Designing a minibinder for a PucR C-terminal helix-turn-helix domain

The target is the PucR C-terminal helix-turn-helix domain-containing protein from Blautia; the sequence below may be one domain of it. Helix-turn-helix domains are best known for binding DNA.

Target sequence: MHGRLYGSHEKFCGRKQRSGDLCSGPRHDTAGYGRHTCAVSYTIELIRNHAHVTISHPALSVLDRYDCRNHTELKKTLKEYLNCERNYVKTAARLYIHRNSLLYRLKRIEELTGIDLDNEEIRLHLMLSYLLEE

The binder is a minibinder of 92 residues, built mostly from helices.

Starting design: NDEEELDELFIEFLKLLKKFFKKAKKPKRIIKIVEKVAKNKKFRRKYPLHLQALVYKYDYEDEELQKMANEIFKVFKKIVKLKIKIKKKKKQ

Predicted complex (target, then binder):
């Protein structure tokens, strides 16, 4: 069974689905701009196909591979910590874990990835990277 | 001047992005992130590509959203072009 038939049951470290909508030629003479032009559609498809690889922070891949091998949730933990604006109590509550467990996970995340979670630019890059995966 | 024009383009870009994500019914946290990028001059110069990619992530199957994405892309292109122009002047 491929997990569930419906809903958000399977999450992979993987590529985003491709739209497949390539150039259909120039806009028909009088047709409105319902669709992207040929060159724009090609550019959009390139961005869509490569966004998670080329512009995402590599820490997400590191954590995803570690989590898959070790059956841990460090990638999810980092996501919730950032979404909770680094509030330990709120983050631990959302994850249904004790505060001490959260602190340990955050230490492991920084050790595995080499990132400094007190750095605003790193946090912004990570948050954008998570959004691009959703 | 070019720096002032770039700031005006980012203001327009942000406005269009907020309208797009509200129309697409996306969570307020995306809008907060867009605002964080817009408020910091360093981030405005670094992250427009990420923001444009987010637009394209959500423009499927809605002709109105696709039209809005086209307008956002036009502003994005102006931003990139102007950033290149400014960078060339500073290297001289």
């Amino acid at each position: 069974m491929h997990g569930r038939l419906y809903g958000s049951h399977e999450k992979f470290c993987g590529r985003k689905q491709r739209s497949g909508d390539l150039c259909s030629g120039p806009r028909h003479d009088t047709a409105g701009y319902g669709r992207h032009t040929c060159a724009v559609s090609y550019t959009i498809e390139l961005i869509r196909n490569h966004a998670h690889v080329t512009i995402s922070h590599p820490a997400l891949s590191v954590l995803d591979r570690y989590d898959c091998r070790n059956h841990t949730e460090l990638k999810k933990t980092l996501k919730e910590y950032l979404n909770c604006e680094r509030n330990y109590v709120k983050t631990a509550a959302r994850l249904y874990i004790h505060r001490n467990s959260l602190l340990y996970r955050l230490k492991r995340i920084e050790e595995l990835t080499g990132i400094d979670l007190d750095n605003e630019e790193i946090r912004l890059h990570l948050m954008l990277s998570y959004l691009l995966e959703e | 001047n070019d720096e002032e024009e770039l700031d005006e383009l980012f203001i327009e870009f942000l406005k269009l992005l907020k309208k797009f994500f509200k129309k697409a019914k996306k969570p307020k946290r995306i809008i907060k992130i867009v605002e964080k990028v817009a408020k910091n001059k360093k981030f405005r110069r670094k992250y427009p590509l990420h923001l444009q990619a987010l637009v394209y992530k959500y423009d499927y199957e809605d002709e109105e959203l696709q039209k809005m994405a086209n307008e956002i892309f036009k502003v994005f292109k102006k931003i990139v072009k102007l950033k290149i122009k400014i960078k060339k002047k500073k290297k001289q």

Every structure and every outcome here is a computer prediction; nothing has been tested in an assay.

In its modelled pose, the starting design lays helices 2 and 3 against the target. Binder I30, I33 and V37 in helix 2 rest on target L124, L128 and L131. Helix 3 carries most of the contact: F43, Y47, H50 and L54 face a largely nonpolar strip running from target L124 to L132, while K42 and K46 pair with the acidic target E121. Near the end of that helix, K57 reaches target L132 and E134. Helix 4 adds a contact from F73 to target V40.

Each variant below is made from the working design, meaning the best one so far, and replaces it only if it scores above it.

1. Problem: What do Y47L and L54E in helix 3 do when combined with K67L in helix 4? Solution: Predicted affinity is far lower, so the working design stays. There, Y47 covers target L124, H125 and L128, and its side chain hydrogen-bonds to the backbone of target E121. L54 rests on target L131 and L132, while K67 has no steady target contact. The model finds no trustworthy placement for the variant, so its new contacts can't be read. A charge at 54 facing two leucines is a likely cost, but the three mutations can't be separated.

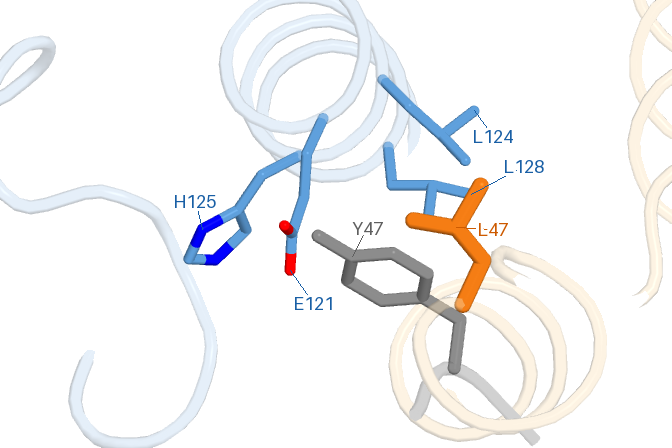
Close-up of Y47L, with the old side chain in gray, the new one in orange and target E121, L124, H125 and L128 in blue; the variant is laid onto the earlier design's pose. In every panel, a dashed line is a polar contact in that particular model; the description keeps to bonds found in a majority of the models.

2. Problem: How does the helix 3 site respond to Y47D alone? Solution: The mutation is expected to hurt, and the working design is kept. The tyrosine's broad contact shrinks to a graze against target L128, and its hydrogen bond to the E121 backbone is gone. The pose shifts too: K42 loses its salt bridge with target E121, while K36 gains one with target E85. A short, charged side chain probably suits this mostly nonpolar patch poorly.

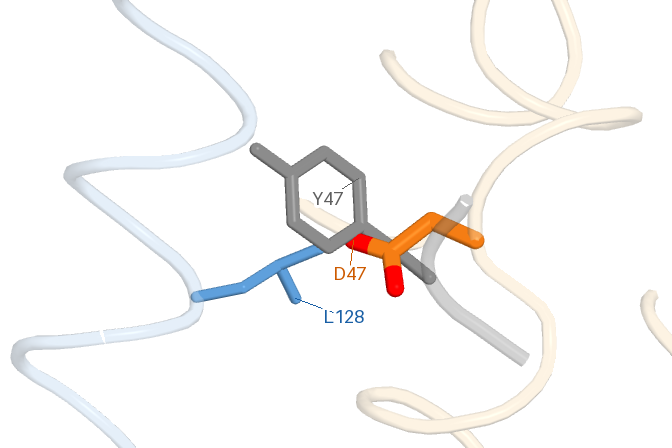
Close-up of Y47D beside target L128, with the old binder laid onto the new pose.

3. Problem: Can helix 3 take L54P? Solution: A large predicted loss follows, and the working design is unchanged. L54 normally sits against target L131 and L132. With proline the model offers no pose firm enough to interpret. Proline fits poorly within a helix, so it probably disturbs helix 3 as well as removing the leucine.

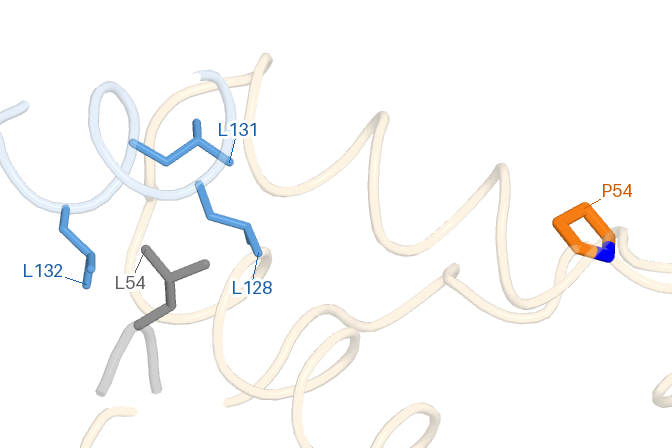
Close-up of L54P near target L128, L131 and L132, with the variant laid onto the earlier design's pose.

4. Problem: F43 is in the first part of helix 3; what does F43H do there? Solution: The variant scores below the working design, which stays in place. F43 touches target E120, E121 and L124; H43 keeps E120 and L124 but loses E121. As the pose shifts, K46 gives up its contact and salt bridge with E121, although K32 gains a salt bridge with target E85. Histidine's smaller ring probably fills this spot less well.

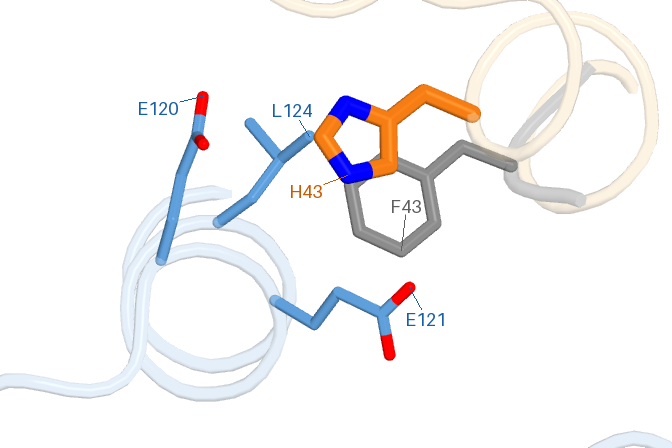
Close-up of F43H near target E120, E121 and L124, with the old binder laid onto the new pose.

5. Problem: What follows from reversing a charge near the end of helix 3, with K57E? Solution: Predicted affinity is much lower, and the working design does not change. K57 lies along target L132 and E134, and its side chain hydrogen-bonds to the backbone of both, despite the like charge of target K16 nearby. The variant has no reliable modelled placement. Glutamate would bring a negative charge towards the negative E134, so repulsion is a likely cause.

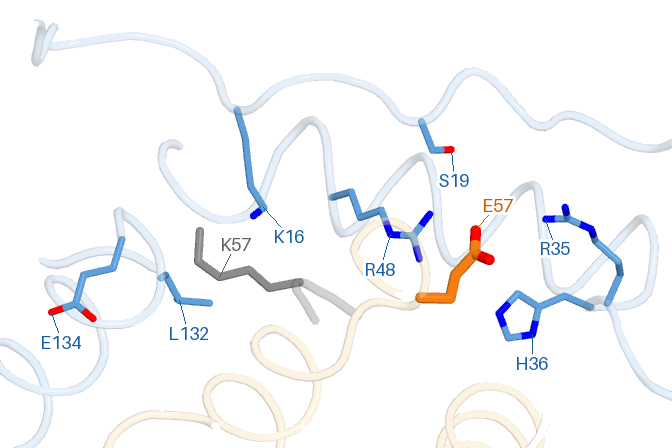
Close-up of K57E among target K16, S19, R35, H36, R48, L132 and E134, with the variant laid onto the earlier design's pose.

6. Problem: In the middle of helix 3, what does H50Y change? Solution: It is expected to hurt, so H50 remains. The histidine touches target I55 and L128 and hydrogen-bonds to the I55 backbone. Y50 keeps both contacts and adds target H125, including a hydrogen bond to it, but loses the bond to the backbone. That lost polar contact may cost more than the larger ring gives back.

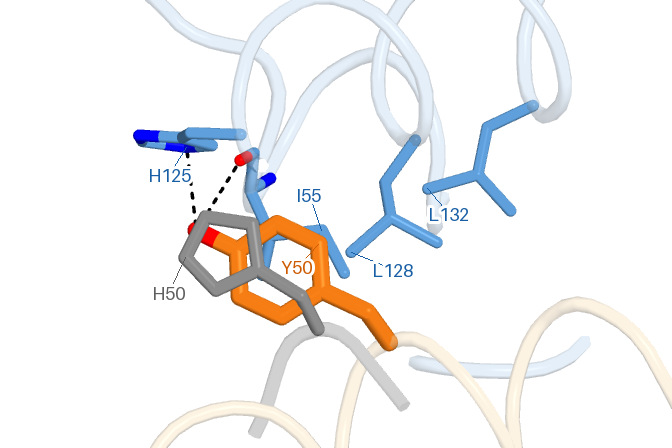
Close-up of H50Y with target I55, H125, L128 and L132.

7. Problem: What does F43Y, which adds a hydroxyl to the ring in helix 3, do? Solution: A predicted gain, and this variant becomes the working design. Y43 keeps the phenylalanine's contacts with target E120, E121 and L124, and adds hydrogen bonds to E120 and to the E121 backbone. The pose shifts: K32 forms a salt bridge with target E85, while Y47 loses its hydrogen bond to the E121 backbone. Keeping the ring while adding a polar group plausibly suits a site where acids border a leucine.

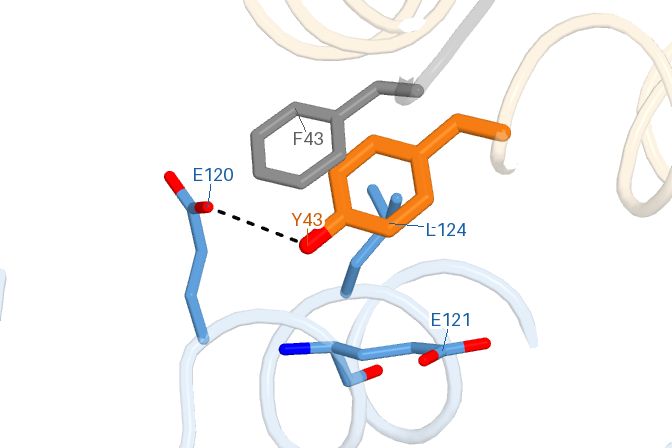
Close-up of F43Y with target E120, E121 and L124.

8. Problem: Next to Y43, does K42R, which preserves the positive charge, matter? Solution: Predicted affinity is lower, and the working design keeps K42. Lysine and arginine both form a salt bridge with target E121, and in the shifted pose Y56 even gains target I44 and R48. The contacts don't explain the loss.

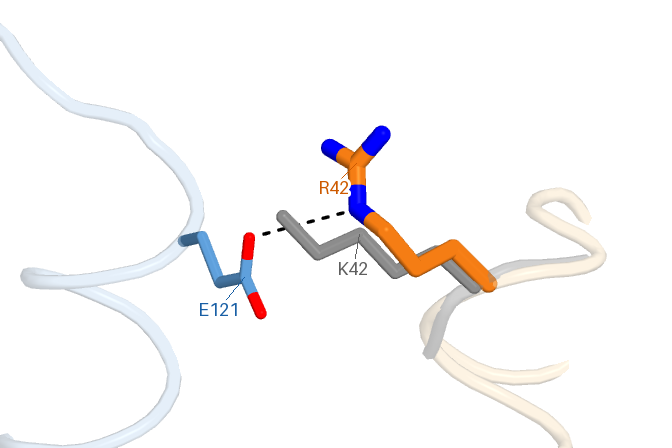
Close-up of K42R beside target E121, with the old binder laid onto the new pose.

9. Problem: K57E has been tried in the starting design; what does it do now that Y43 is present? Solution: Again the predicted loss is large, and the working design stands. K57 had been touching target L132 and E134 and hydrogen-bonding to their backbones, whereas E57 has no steady target contact. In helix 2, K36 also loses its salt bridge with target E120. The same inference holds: a negative side chain is a poor match for E134.

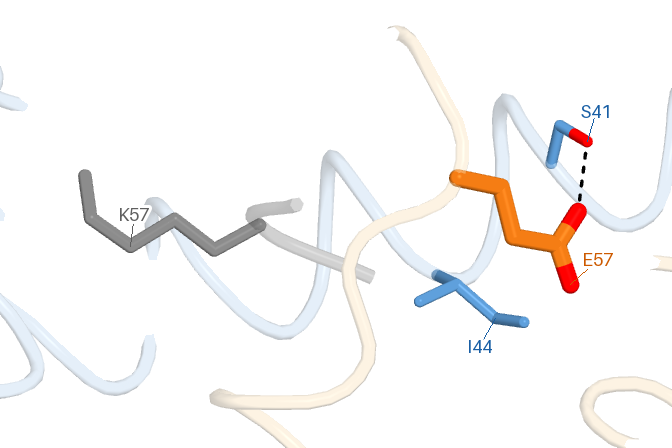
Close-up of K57E near target S41 and I44, with the old binder laid onto the new pose.

10. Problem: What if the helix 3 histidine becomes a purely nonpolar ring, H50F? Solution: The variant scores below the working design, and H50 is retained. F50 holds on to target I55, L128 and L132 and adds S56 and H125, but it can't replace the histidine's hydrogen bond to the I55 backbone. K36 also loses its salt bridge with target E120. As with tyrosine here, extra ring contact probably doesn't make up for the lost polar one.

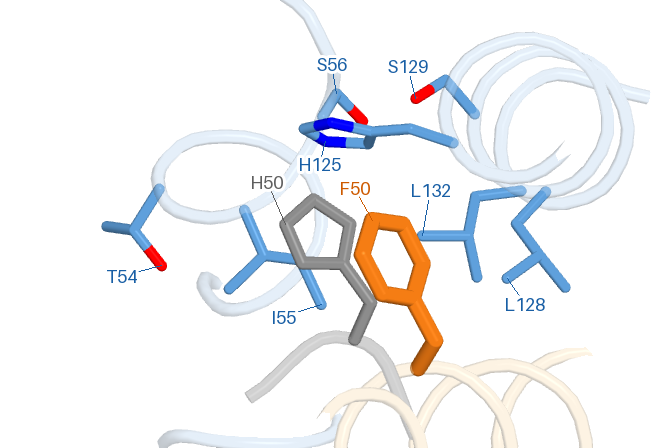
Close-up of H50F with target T54, I55, S56, H125, L128, S129 and L132.

11. Problem: What is the joint effect of L54I in helix 3 with F73V and K77F in helix 4? Solution: Together they are expected to hurt, and none is carried forward. I54 touches the same target L131 and L132 as the leucine. F73 only grazed target Y42, whereas V73 reaches V40 and I44; K77 had no steady contact, whereas F77 meets T43. In helix 2, I33 loses target L124. Contacts mostly grow, so they don't explain the loss, nor show which mutation causes it.

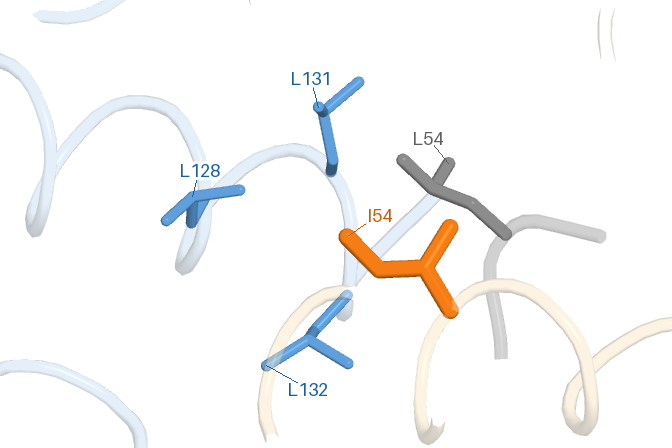
Close-up of L54I with target L128, L131 and L132.

12. Problem: How do K32Q in helix 2 and Q52R and A53K in helix 3 behave as a set? Solution: Predicted affinity is far lower, and the working design is untouched. K32 had a salt bridge with target E85, Q52 had no steady contact, and A53 only brushed target L132. No dependable pose emerges for the variant. Uncharged Q32 can't form that salt bridge, which may be part of the cost, but the shares of the three are unknown.

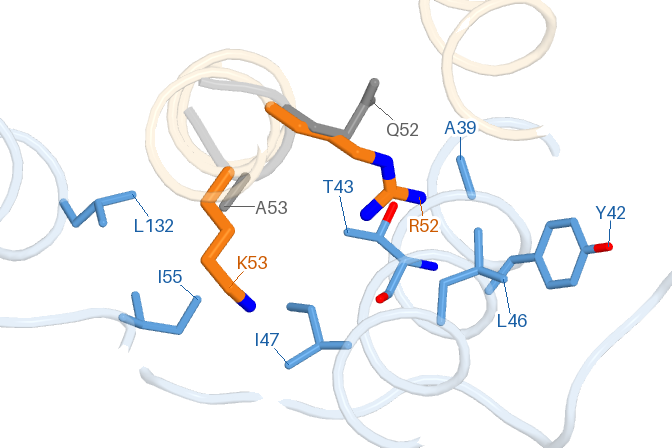
Close-up of A53K and Q52R near target A39, Y42, T43, L46, I47, I55 and L132, with the variant laid onto the earlier design's pose.

13. Problem: On its own, what does the larger side chain of A53L do in helix 3? Solution: It is expected to help, and the variant becomes the working design. Where the alanine barely met target L132, L53 rests on both I55 and L132. The shifted pose also brings R29 to target N83, Y56 to H36 and V80 to L46. A larger nonpolar side chain probably fills the space between these nonpolar residues better.

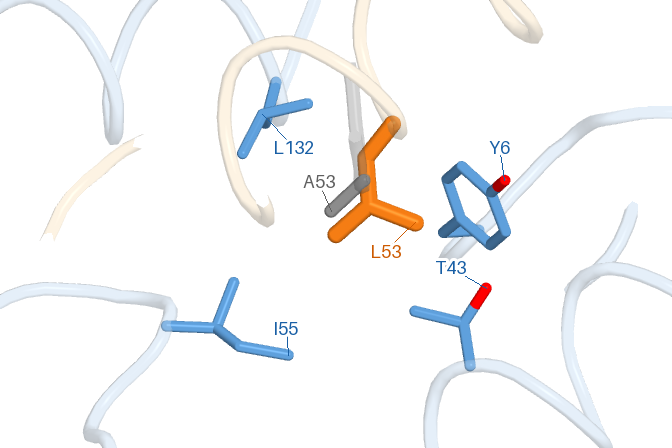
Close-up of A53L with target Y6, T43, I55 and L132.

14. Problem: With acids nearby on the target, how does Y43K fare in helix 3? Solution: A predicted loss, so Y43 stays. K43 forms a salt bridge with target E120 and still touches L124, but loses the contact with E121 and the tyrosine's hydrogen bonds. Elsewhere R29 lets go of target N83, and I33 moves from L124 to L131. One charge pair probably doesn't replace an aromatic ring that also offers a polar group.

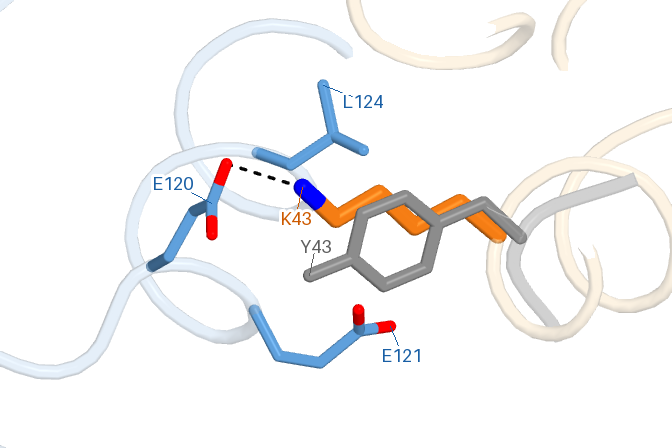
Close-up of Y43K with target E120, E121 and L124.

15. Problem: What happens when K46A and L49R in helix 3 are joined by K77E in helix 4? Solution: The predicted loss is large, and the working design is kept. K46 had a salt bridge with target E121 and L49 rested on I47 and I55; their replacements, like E77, make no steady target contact. Binder H50 also loses its hydrogen bond to the T54 backbone. Losing a charge pair and a nonpolar contact probably hurts, though the shares can't be told apart.

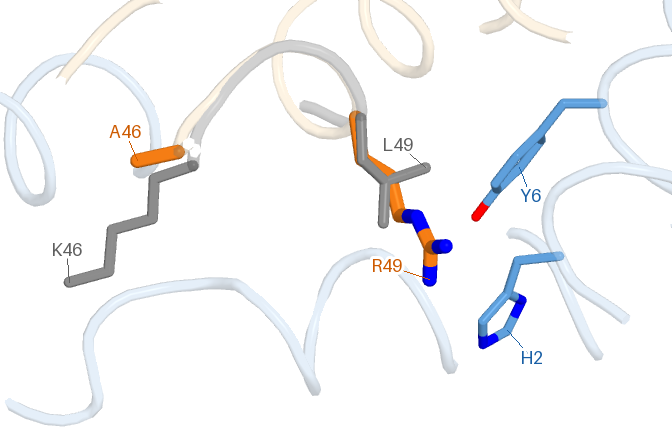
Close-up of L49R and K46A near target H2 and Y6, with the old binder laid onto the new pose.

16. Problem: What do Y43F and Y47I in helix 3 do alongside I84L in helix 4? Solution: This variant scores far below the working design, which remains. F43 loses target E120 and both hydrogen bonds. I47 keeps only L128, where the tyrosine also touched E121, L124 and H125. L84 still meets target H50, just as the isoleucine did. The missing hydroxyl at 43 and missing ring at 47 are both plausible causes, not separated here.

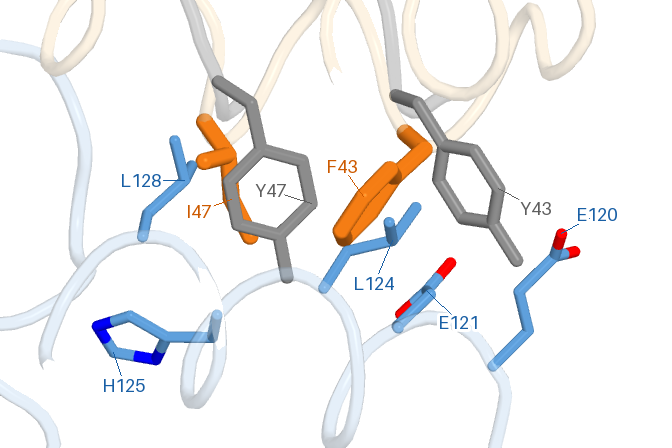
Close-up of Y43F and Y47I with target E120, E121, L124, H125 and L128.

17. Problem: Can position 49 in helix 3 hold a large aromatic residue, as in L49Y? Solution: Predicted affinity is about the same, and the working design keeps its leucine. L49 touches target I47 and I55; Y49 touches L46, I47 and A51. K46 and Y47 newly reach target V53, while I84 and K87 lose their contacts with target H50. These gains and losses may roughly cancel.

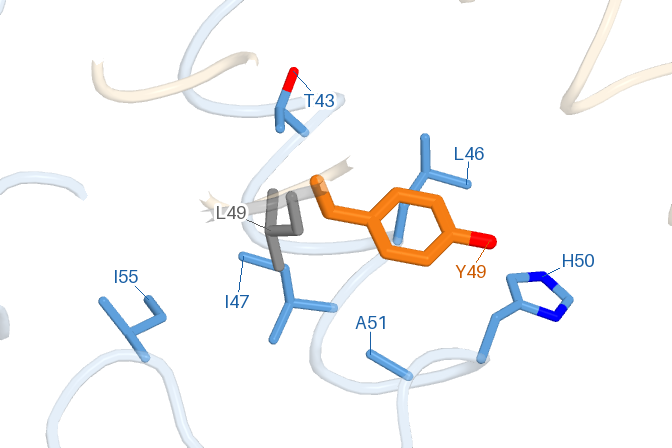
Close-up of L49Y with target T43, L46, I47, H50, A51 and I55.

18. Problem: What do Y47F and Y56L in helix 3 bring together with N70D in helix 4? Solution: A predicted gain, and the variant becomes the working design. F47 keeps every contact the tyrosine had, with target E121, L124, H125 and L128. L56 keeps A39 but drops H36, and D70 makes no steady contact where N70 grazed R35. The pose shifts, with L53 gaining target T43. At 47 the ring seems to matter more than the hydroxyl, but no single mutation can be credited.

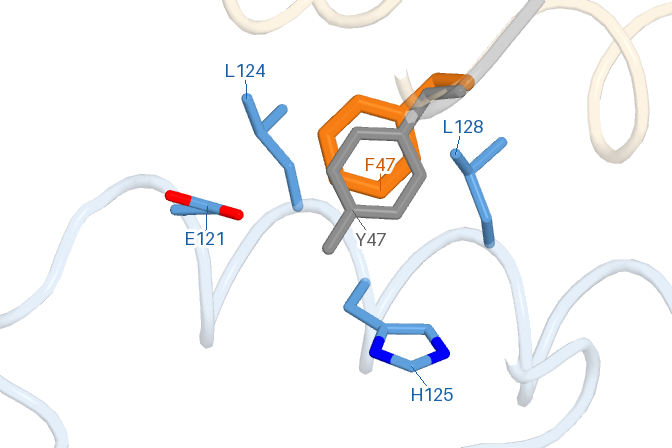
Close-up of Y47F with target E121, L124, H125 and L128.

The best design overall is this last variant, which carries F43Y, A53L, Y47F, Y56L and N70D. Its predicted affinity is far higher than the starting design's, and its modelled interface is confident.

Final design: NDEEELDELFIEFLKLLKKFFKKAKKPKRIIKIVEKVAKNKKYRRKFPLHLQLLVLKYDYEDEELQKMADEIFKVFKKIVKLKIKIKKKKKQ

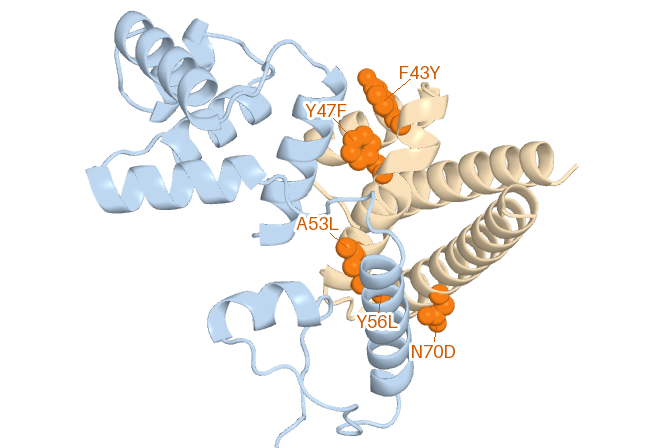
The whole final complex, with the target in pale blue, the binder in pale orange and the side chains that differ from the start as orange spheres.

What this target wants from a binder, as far as these predictions go, is a helix 3 with a nonpolar face and well-placed polar groups. Position 43 favors tyrosine: phenylalanine scores lower in the starting design, and histidine and lysine each score lower as single mutations. Position 47 favors an aromatic ring against target L124, H125 and L128. Aspartate alone hurts there, while the evidence on leucine, isoleucine and phenylalanine comes only from combinations.

Position 50 favors histidine, which can hydrogen-bond to the target backbone around T54 and I55; tyrosine and phenylalanine touch more but score lower. Position 53 favors leucine against target I55 and L132. Position 54 also favors leucine. Proline is strongly disfavored there, and glutamate and isoleucine appear only in losing combinations.

Lysine suits position 57, beside target L132 and E134, and glutamate there brings a large predicted loss in both designs tried. Lysine is also preferred over arginine at 42, for reasons the contacts don't show. K32 and K46 pair with target E85 and E121 and look worth keeping, though neither was tested alone. Position 49 accepts leucine or tyrosine about equally, while arginine was tried only within a losing set. The value of L56 and D70 remains open.

The predictions therefore favor filling the nonpolar strip with leucines and aromatic rings, and keeping lysines opposite the target's acids. They advise against negative charge near E134, proline in helix 3, and trading a hydrogen bond for sheer size at position 50.